Designing a minibinder against an HxlR-type helix-turn-helix protein

The target was an HTH hxlR-type domain-containing protein from the Bacteroidota/Chlorobiota group, possibly just one domain of it.

Target sequence: MVTTQKKKNTGNPYNCPLTAAVDKIGGRWKPIILFYLSNGKKRFGKLAAIVPMISKKVLSQQLKELADDGLIVRNQFDEVPLRVEYSLTDFGKSVLPILDKICEWGKQFVDSNLSVQDMG

Starting binder: NEVIEIIIEIIVEAGDYMYEEAKEQGELDEETLIEIMAKLFDLALDLIKYLAKLNGGGDDDDDDDDDDDD

The two are predicted to dock like this:
């Protein structure tokens, strides 16, 4: 398979300093959630599995706040067992380019300073 | 489109400002950079929500012709 190595834009949470820092400190899960939802709708369990450092209680609260802000929509399907899915609204999709720029901004400082200081 | 570009410029300039301030005070470390990025994210959300309210016609009274005239 011939793969042109595409310049990784910051749509990948593993390449963004903010997401790496959130994994380390906790508490700022919303950017990570939005990045994962950029690839399509996700069930609650899938989101919890993708970000194992987040508790289910915190994930539920973060998702509620994102929905209250109009960035995501929560769809509940009356099935057995109950199925709940989350997806970006058009408003939520408009945040993604700005998140990418914040990640690019952070990368330039991490690559030049924090990487050297964080050798220990 | 043009609105998004303006927001991005504001975010980057705010980040540069906070970075230089932290550097001058000798407080530049990983946690400070994380805090700056978190503040940039919060600022971005606030700006986007505010501008979406203006563009989406926040309420059906929208431009509220009534309010402006008398």

All structures and outcomes here were computed rather than measured, and real binding may differ.

The first design put proline in place of Gly15, which sat in the binder's first helix and only grazed the target's Trp105. By the model, it was far less likely to bind than the starting binder. No reliable complex emerged, probably because proline lacks the backbone hydrogen bond donor that a helix needs.

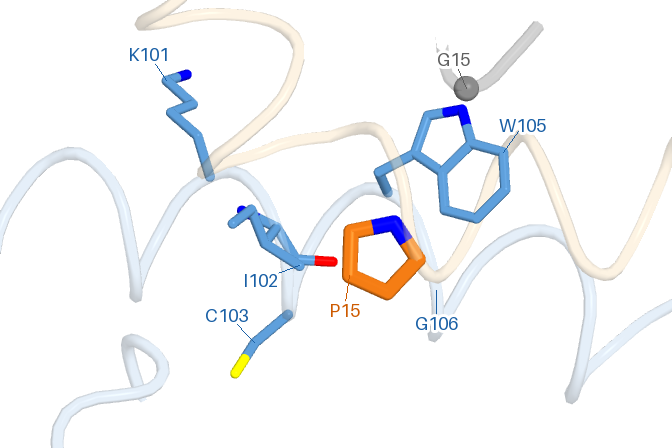
Proline (orange) in place of Gly15 (gray), overlaid on the earlier pose, with target residues including Ile102 and Trp105 in blue. Here and below, any dashes link polar atoms that lie close in one sampled model; only those that persist from model to model count as bonds in the text.

Next came tyrosine in place of Asp29, phenylalanine in place of Leu33 and glutamine in place of Asp42. Asp29, in a loop, had no lasting contact, while in the second helix Leu33 rested against the target's Phe109 and Asp42 formed a salt bridge with its Arg28. The combination was predicted to impair binding severely. The model could not place this binder with confidence. Losing the charge pair or crowding Phe109 could have contributed.

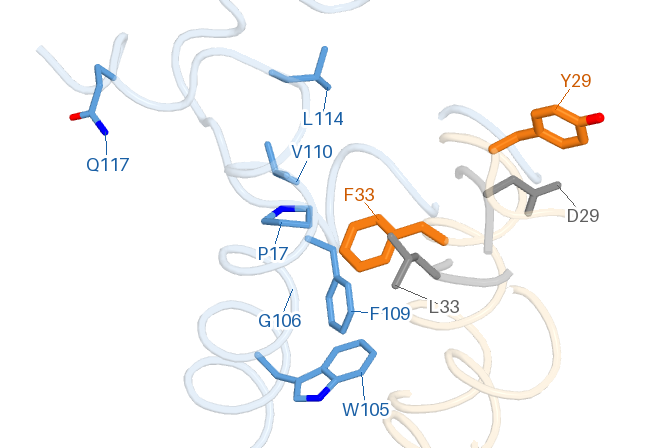
Phenylalanine in place of Leu33 and tyrosine in place of Asp29, with the target's Trp105 and Phe109.

Valine was then tried in place of Ala38, a second-helix residue lying against the target's Arg28. Predicted binding hardly changed, and the starting binder remained the current lead. Valine touched the same arginine, so its extra bulk apparently added nothing useful.

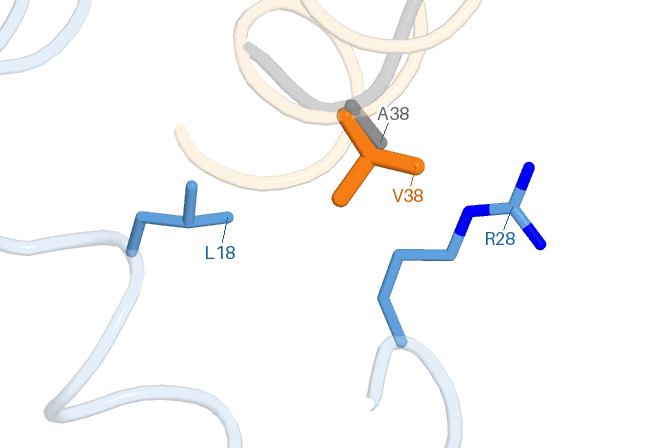
Valine in place of Ala38, with the target's Leu18 and Arg28.

Further along that helix, phenylalanine went in place of Lys49, which touched the target's Asp69. The model found this design about as likely to bind, and it was not kept. The ring reached both Asp69 and Leu71 on the target, but an aromatic group beside a carboxylate may have offered little net gain.

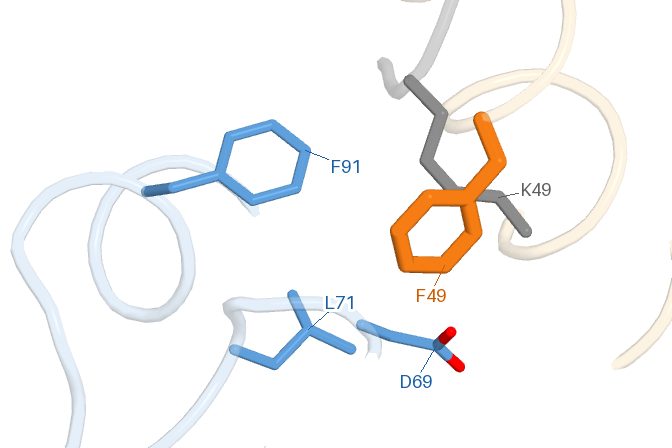
Phenylalanine in place of Lys49, with the target's Asp69, Leu71 and Phe91.

Another design had aspartate in place of Glu31, which sat early in the second helix without a consistent partner on the target. This was predicted to improve binding, and it became the current lead. Asp31 formed a salt bridge with the target's Lys24, and the binder's Leu45 gained a contact with the target's Pro31. Since the charge was unchanged, the shorter side chain probably held its carboxylate in a more suitable position.

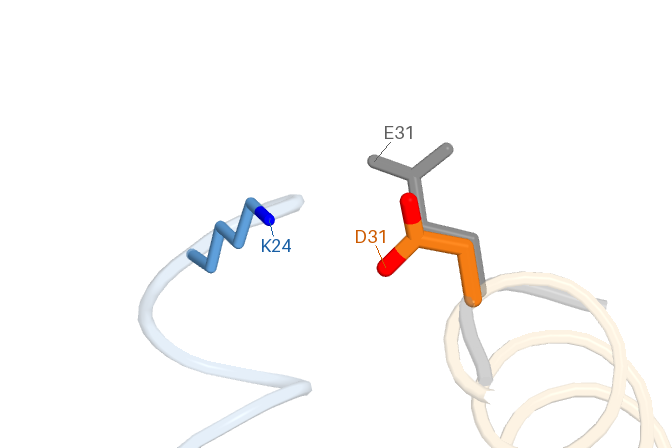
Aspartate in place of Glu31 beside the target's Lys24, with the old binder overlaid on the new pose.

Arginine in place of Asp16 was paired with glutamate in place of Leu40. From the first helix, Asp16 had hydrogen bonded to the target's Trp105, while Leu40 met that tryptophan and the target's Ile102 from the second. Binding became far less likely, by the model, and no dependable arrangement was found. Forcing a charge into the nonpolar contact at position 40 was a plausible cause, although the arginine could also have mattered.

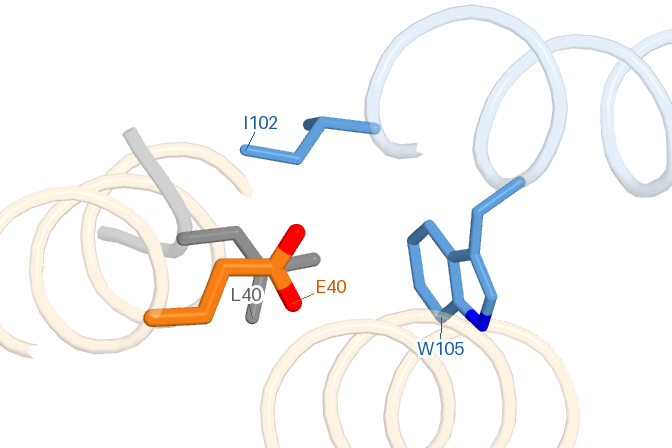
Glutamate in place of Leu40, overlaid on the earlier pose with the target's Ile102 and Trp105.

The following design put glutamate back in place of Asp31, the partner of the target's Lys24, and glutamate in place of Phe41. That second-helix ring had nestled among the target's Leu18, Pro31, Phe35, Leu99 and Ile102. The pair was predicted to impair binding greatly, leaving no trustworthy complex. Glu31 had been compatible with docking in the starting binder, so suspicion fell mainly on burying a carboxylate in the hydrophobic pocket.

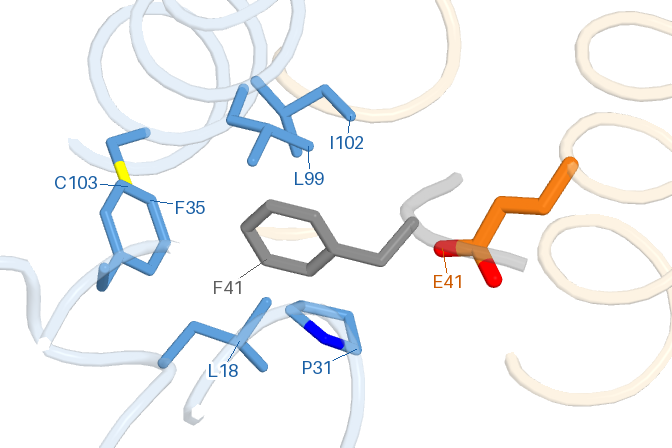
Glutamate in place of Phe41, overlaid on the earlier pose with the target's Pro31, Phe35 and Leu99.

Asparagine in place of Asp16 came with glycine in place of Ala38. Asp16 had hydrogen bonded to the target's Trp105, and Ala38 had touched the target's Ile25 and Arg28, with a backbone hydrogen bond to the latter. The predicted chance of binding stayed about level, so the current lead stood. Both hydrogen bonds survived while the alanine's packing disappeared, suggesting that neither the charge at 16 nor the methyl group at 38 was essential.

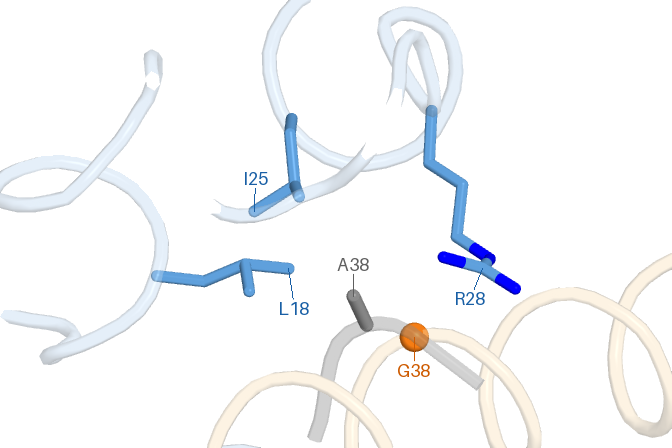
Glycine in place of Ala38, with the target's Leu18, Ile25 and Arg28.

Asparagine in place of Asp16, the partner of the target's Trp105, was also combined with methionine in place of the pocket-filling Phe41. The model saw no real change in binding, and neither replacement was adopted here. Asn16 kept the hydrogen bond, and methionine reached the same target residues as the ring had. A flexible nonpolar side chain seemed an adequate substitute in this setting.

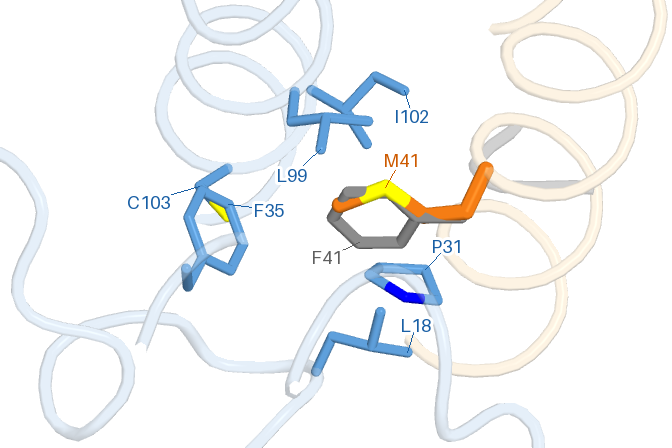
Methionine in place of Phe41, with the target's Leu18, Pro31, Phe35, Leu99 and Ile102.

Glycine in place of Ala38, beside the target's Ile25 and Arg28, then returned alongside isoleucine in place of Gly57, a loop residue beyond the second helix with no stable contact. This design was more likely to bind, by the model, and both replacements were carried forward. Gly38 kept the backbone hydrogen bond to Arg28, while Ile57 settled against the target's Gly70 and Phe91. The added nonpolar contact was the likelier explanation, since an earlier design with Gly38 had made no headway, but Ile57 was never tested alone.

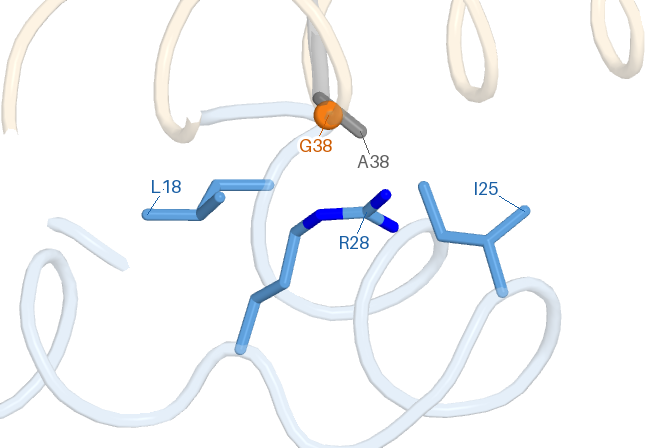
Glycine in place of Ala38, shown near the target's Ile25 and Arg28.

Three second-helix replacements followed: proline in place of Leu40, serine in place of Asp42 and methionine in place of Lys49. On the target, Leu40 had touched Ile102 and Trp105, Asp42 had paired with Arg28, and Lys49 had met Asp69. The model judged binding far less likely and could not settle on a placement. A mid-helix proline may have distorted the binding face, with the missing salt bridge adding to the damage.

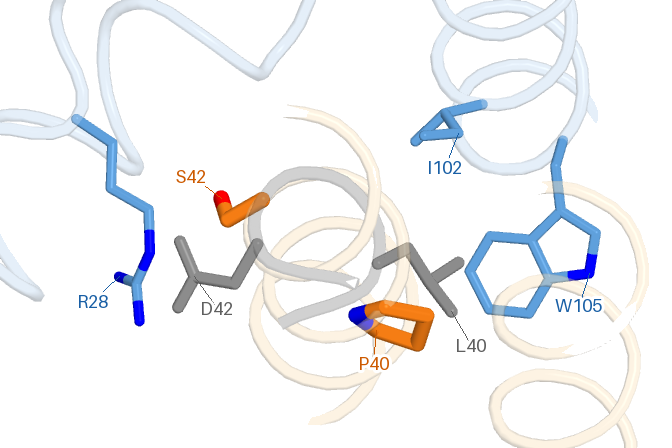
Proline in place of Leu40 and serine in place of Asp42, overlaid on the earlier pose with the target's Arg28, Ile102 and Trp105.

Phenylalanine was placed at two sites, in place of Tyr19 and in place of Asp42. Tyr19, in the first helix, had leaned on the target's Trp105 and Phe109, and Asp42 had paired with its Arg28. A large impairment of binding was predicted. Phe19 kept the tyrosine's contacts, but Phe42 only brushed the target's Ile25, and the binder shifted. Its Gly38 lost the hydrogen bond to Arg28 and its Phe41 lost the target's Phe35 and Ile102, although its Lys49 gained a salt bridge with the target's Asp69. This pattern suggested that Asp42 helped hold the helix in position.

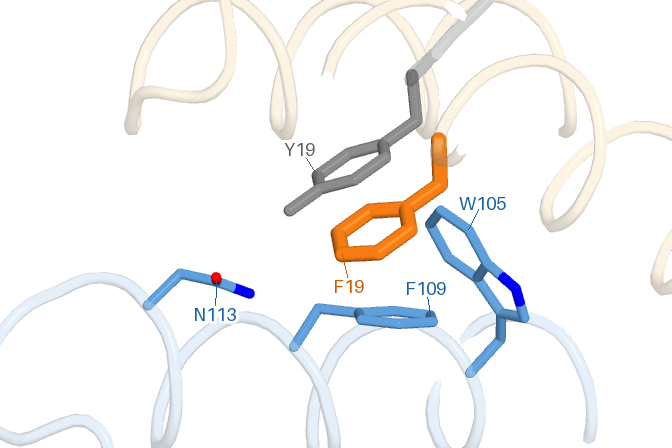
Phenylalanine in place of Tyr19, with the target's Trp105, Phe109 and Asn113.

The next design carried leucine in place of Ile4, methionine in place of Phe41 and alanine in place of Leu51. Ile4, in the first helix, had touched the target's Val95 and Ile98. In the second, Phe41 had filled the pocket and Leu51 had met the target's Phe91. This one was less likely to bind, by the model. Leu4 traded Val95 for the target's Ser94, Met41 missed the target's Phe35, Ala51 made no lasting contact, and the binder's Ile48 lost the target's Leu71. Several small packing losses may have added up, given that methionine had been tolerated before.

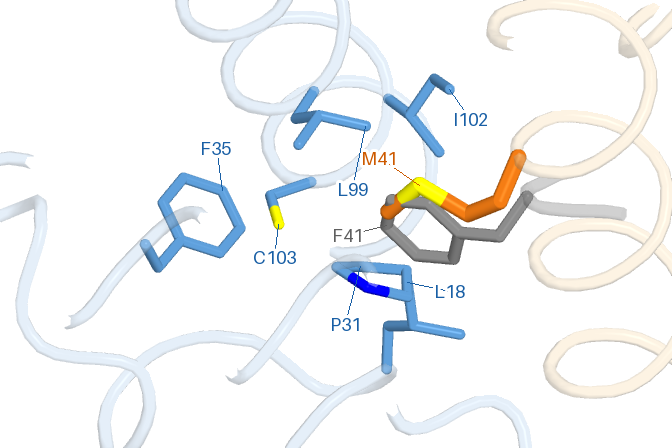
Methionine in place of Phe41, shown among the target's Pro31, Phe35, Leu99 and Ile102.

Phenylalanine in place of Gly15, tyrosine in place of Asp16 and tyrosine in place of Lys49 were tried together. Gly15 had grazed the target's Trp105, Asp16 had hydrogen bonded to it, and Lys49 had touched the target's Asp69. The set was predicted to impair binding sharply, and it gave no convincing complex. Because a ring at 49 had been tolerated earlier, crowding around Trp105 seemed the more probable cause.

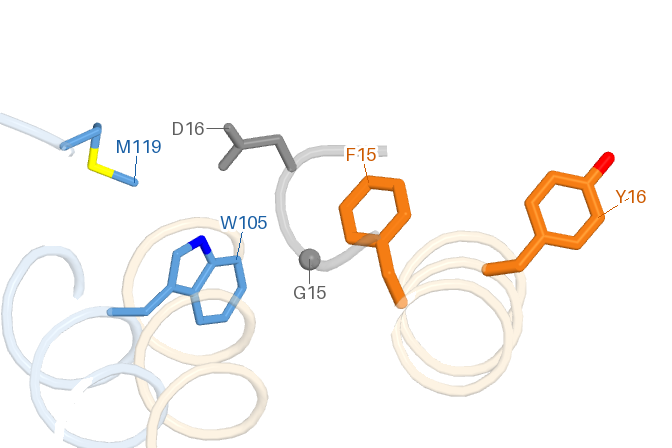
Tyrosine in place of Asp16 and phenylalanine in place of Gly15, overlaid on the earlier pose with the target's Trp105 and Met119.

Glutamine alone went in place of Phe41, the binder's ring in the hydrophobic pocket. By the model, binding was much less likely, and the binder's position became uncertain. Glutamine is uncharged and close to methionine in size, so the pocket appeared to reject polarity itself, consistent with the glutamate result.

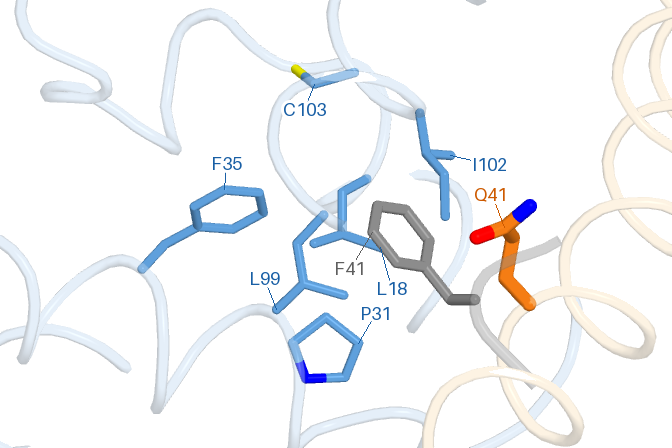
Glutamine in place of Phe41, overlaid on the earlier pose with the target's Leu18, Phe35 and Ile102.

Another design combined arginine in place of Ile8, valine in place of Ile36 and lysine in place of Met37. Ile8, in the first helix, had contacted the target's Pro97, Ile98 and Lys101. In the second, Ile36 had touched the target's Trp105, and Met37 had lain against its Pro17, Ile102, Trp105 and Gly106. The predicted likelihood of binding fell steeply, with no credible docking. Two positive charges on a largely nonpolar face, one near Lys101, probably carried a heavy cost, though the replacements were not separated.

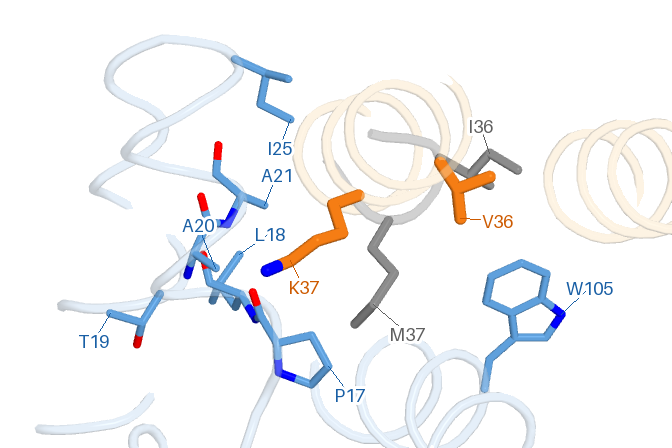
Lysine in place of Met37 and valine in place of Ile36, overlaid on the earlier pose with the target's Pro17, Leu18 and Trp105.

Asparagine was then tested in place of Asp42, the salt bridge partner of the target's Arg28. The replacement was predicted to impair binding and was dropped. Asn42 made only glancing contact with the arginine. As the two side chains are nearly the same shape, this pointed to the negative charge as the useful feature.

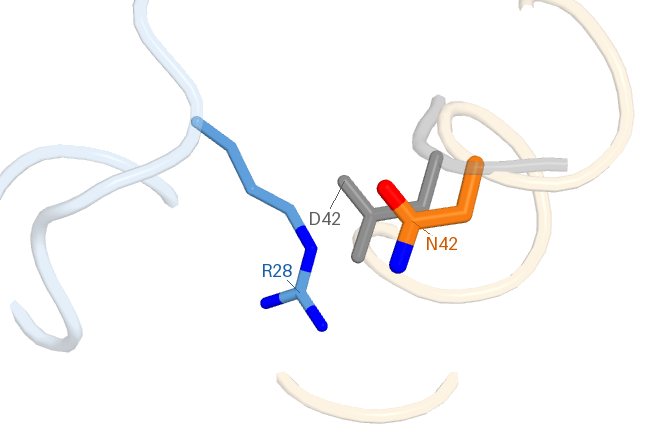
Asparagine in place of Asp42, with the target's Arg28.

Asparagine in place of Asp16 was joined by arginine in place of Lys49 and lysine in place of Asp59. Asp16 had hydrogen bonded to the target's Trp105, and Lys49 had touched its Asp69. Asp59, in the binder's tail, had shared a backbone hydrogen bond with the target's Asp68, bringing like charges close together. The model rated this design more likely to bind, making it the current lead. Asn16 kept its hydrogen bond, Arg49 formed a salt bridge with Asp69, and Lys59 rested against Asp68 without the backbone bond. A better charge match to this acidic patch was the likely reason, though no single replacement could be credited.

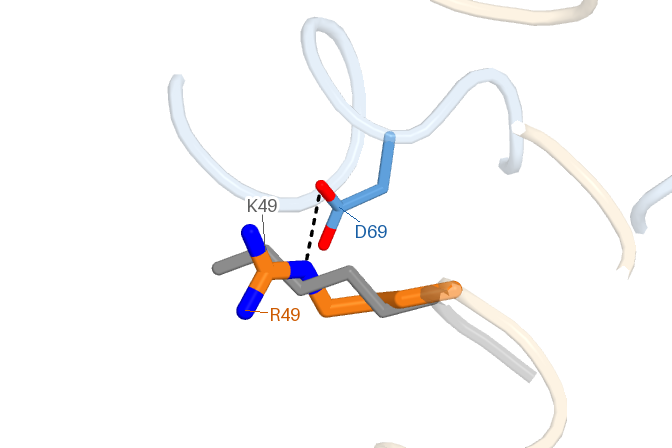
Arginine in place of Lys49, with the target's Asp69.

That design was the best overall, with a confidently modelled interface, and was predicted to be far more likely to bind than the starting binder. It carried Asn16, Asp31, Gly38, Arg49, Ile57 and Lys59.

Final binder: NEVIEIIIEIIVEAGNYMYEEAKEQGELDEDTLIEIMGKLFDLALDLIRYLAKLNGIGKDDDDDDDDDDD

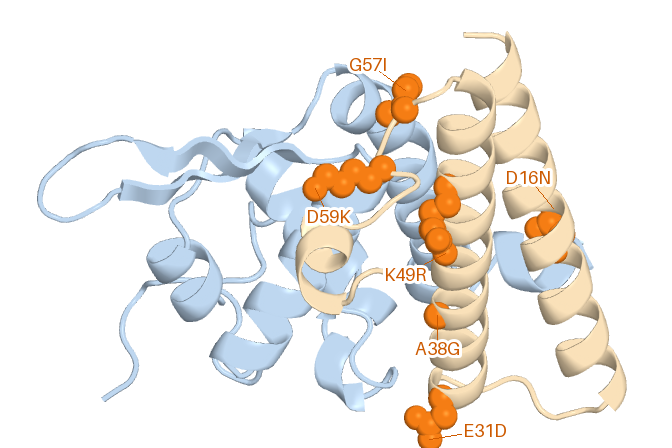
The final complex, with the target pale blue, the binder pale orange and side chains that differ from the start as orange spheres.

The predictions favored a broad nonpolar face on the binder, with phenylalanine at 41 in the pocket formed by the target's Pro31, Phe35, Leu99 and Ile102. Methionine served there in one setting. The binder's Tyr19, Ile36, Met37 and Leu40 surrounded the target's Trp105, its Ile4, Ile7 and Ile8 covered the target's Ile98, and its Ile48, Leu51, Ala52 and Ile57 gathered around the target's Phe91, although these positions were not tested individually.

Around that face, the model preferred complementary charges: aspartates at 31 and 42 for the target's Lys24 and Arg28, and basic residues at 49 and 59 for its Asp69 and Asp68. Position 16 accepted aspartate or asparagine as a hydrogen bond partner for Trp105, and position 38 tolerated glycine, alanine or valine. The predictions argued against proline within the helices, polar or charged side chains on the nonpolar face, loss of the charge at 42 and, less certainly, bulky rings at 15 and 16.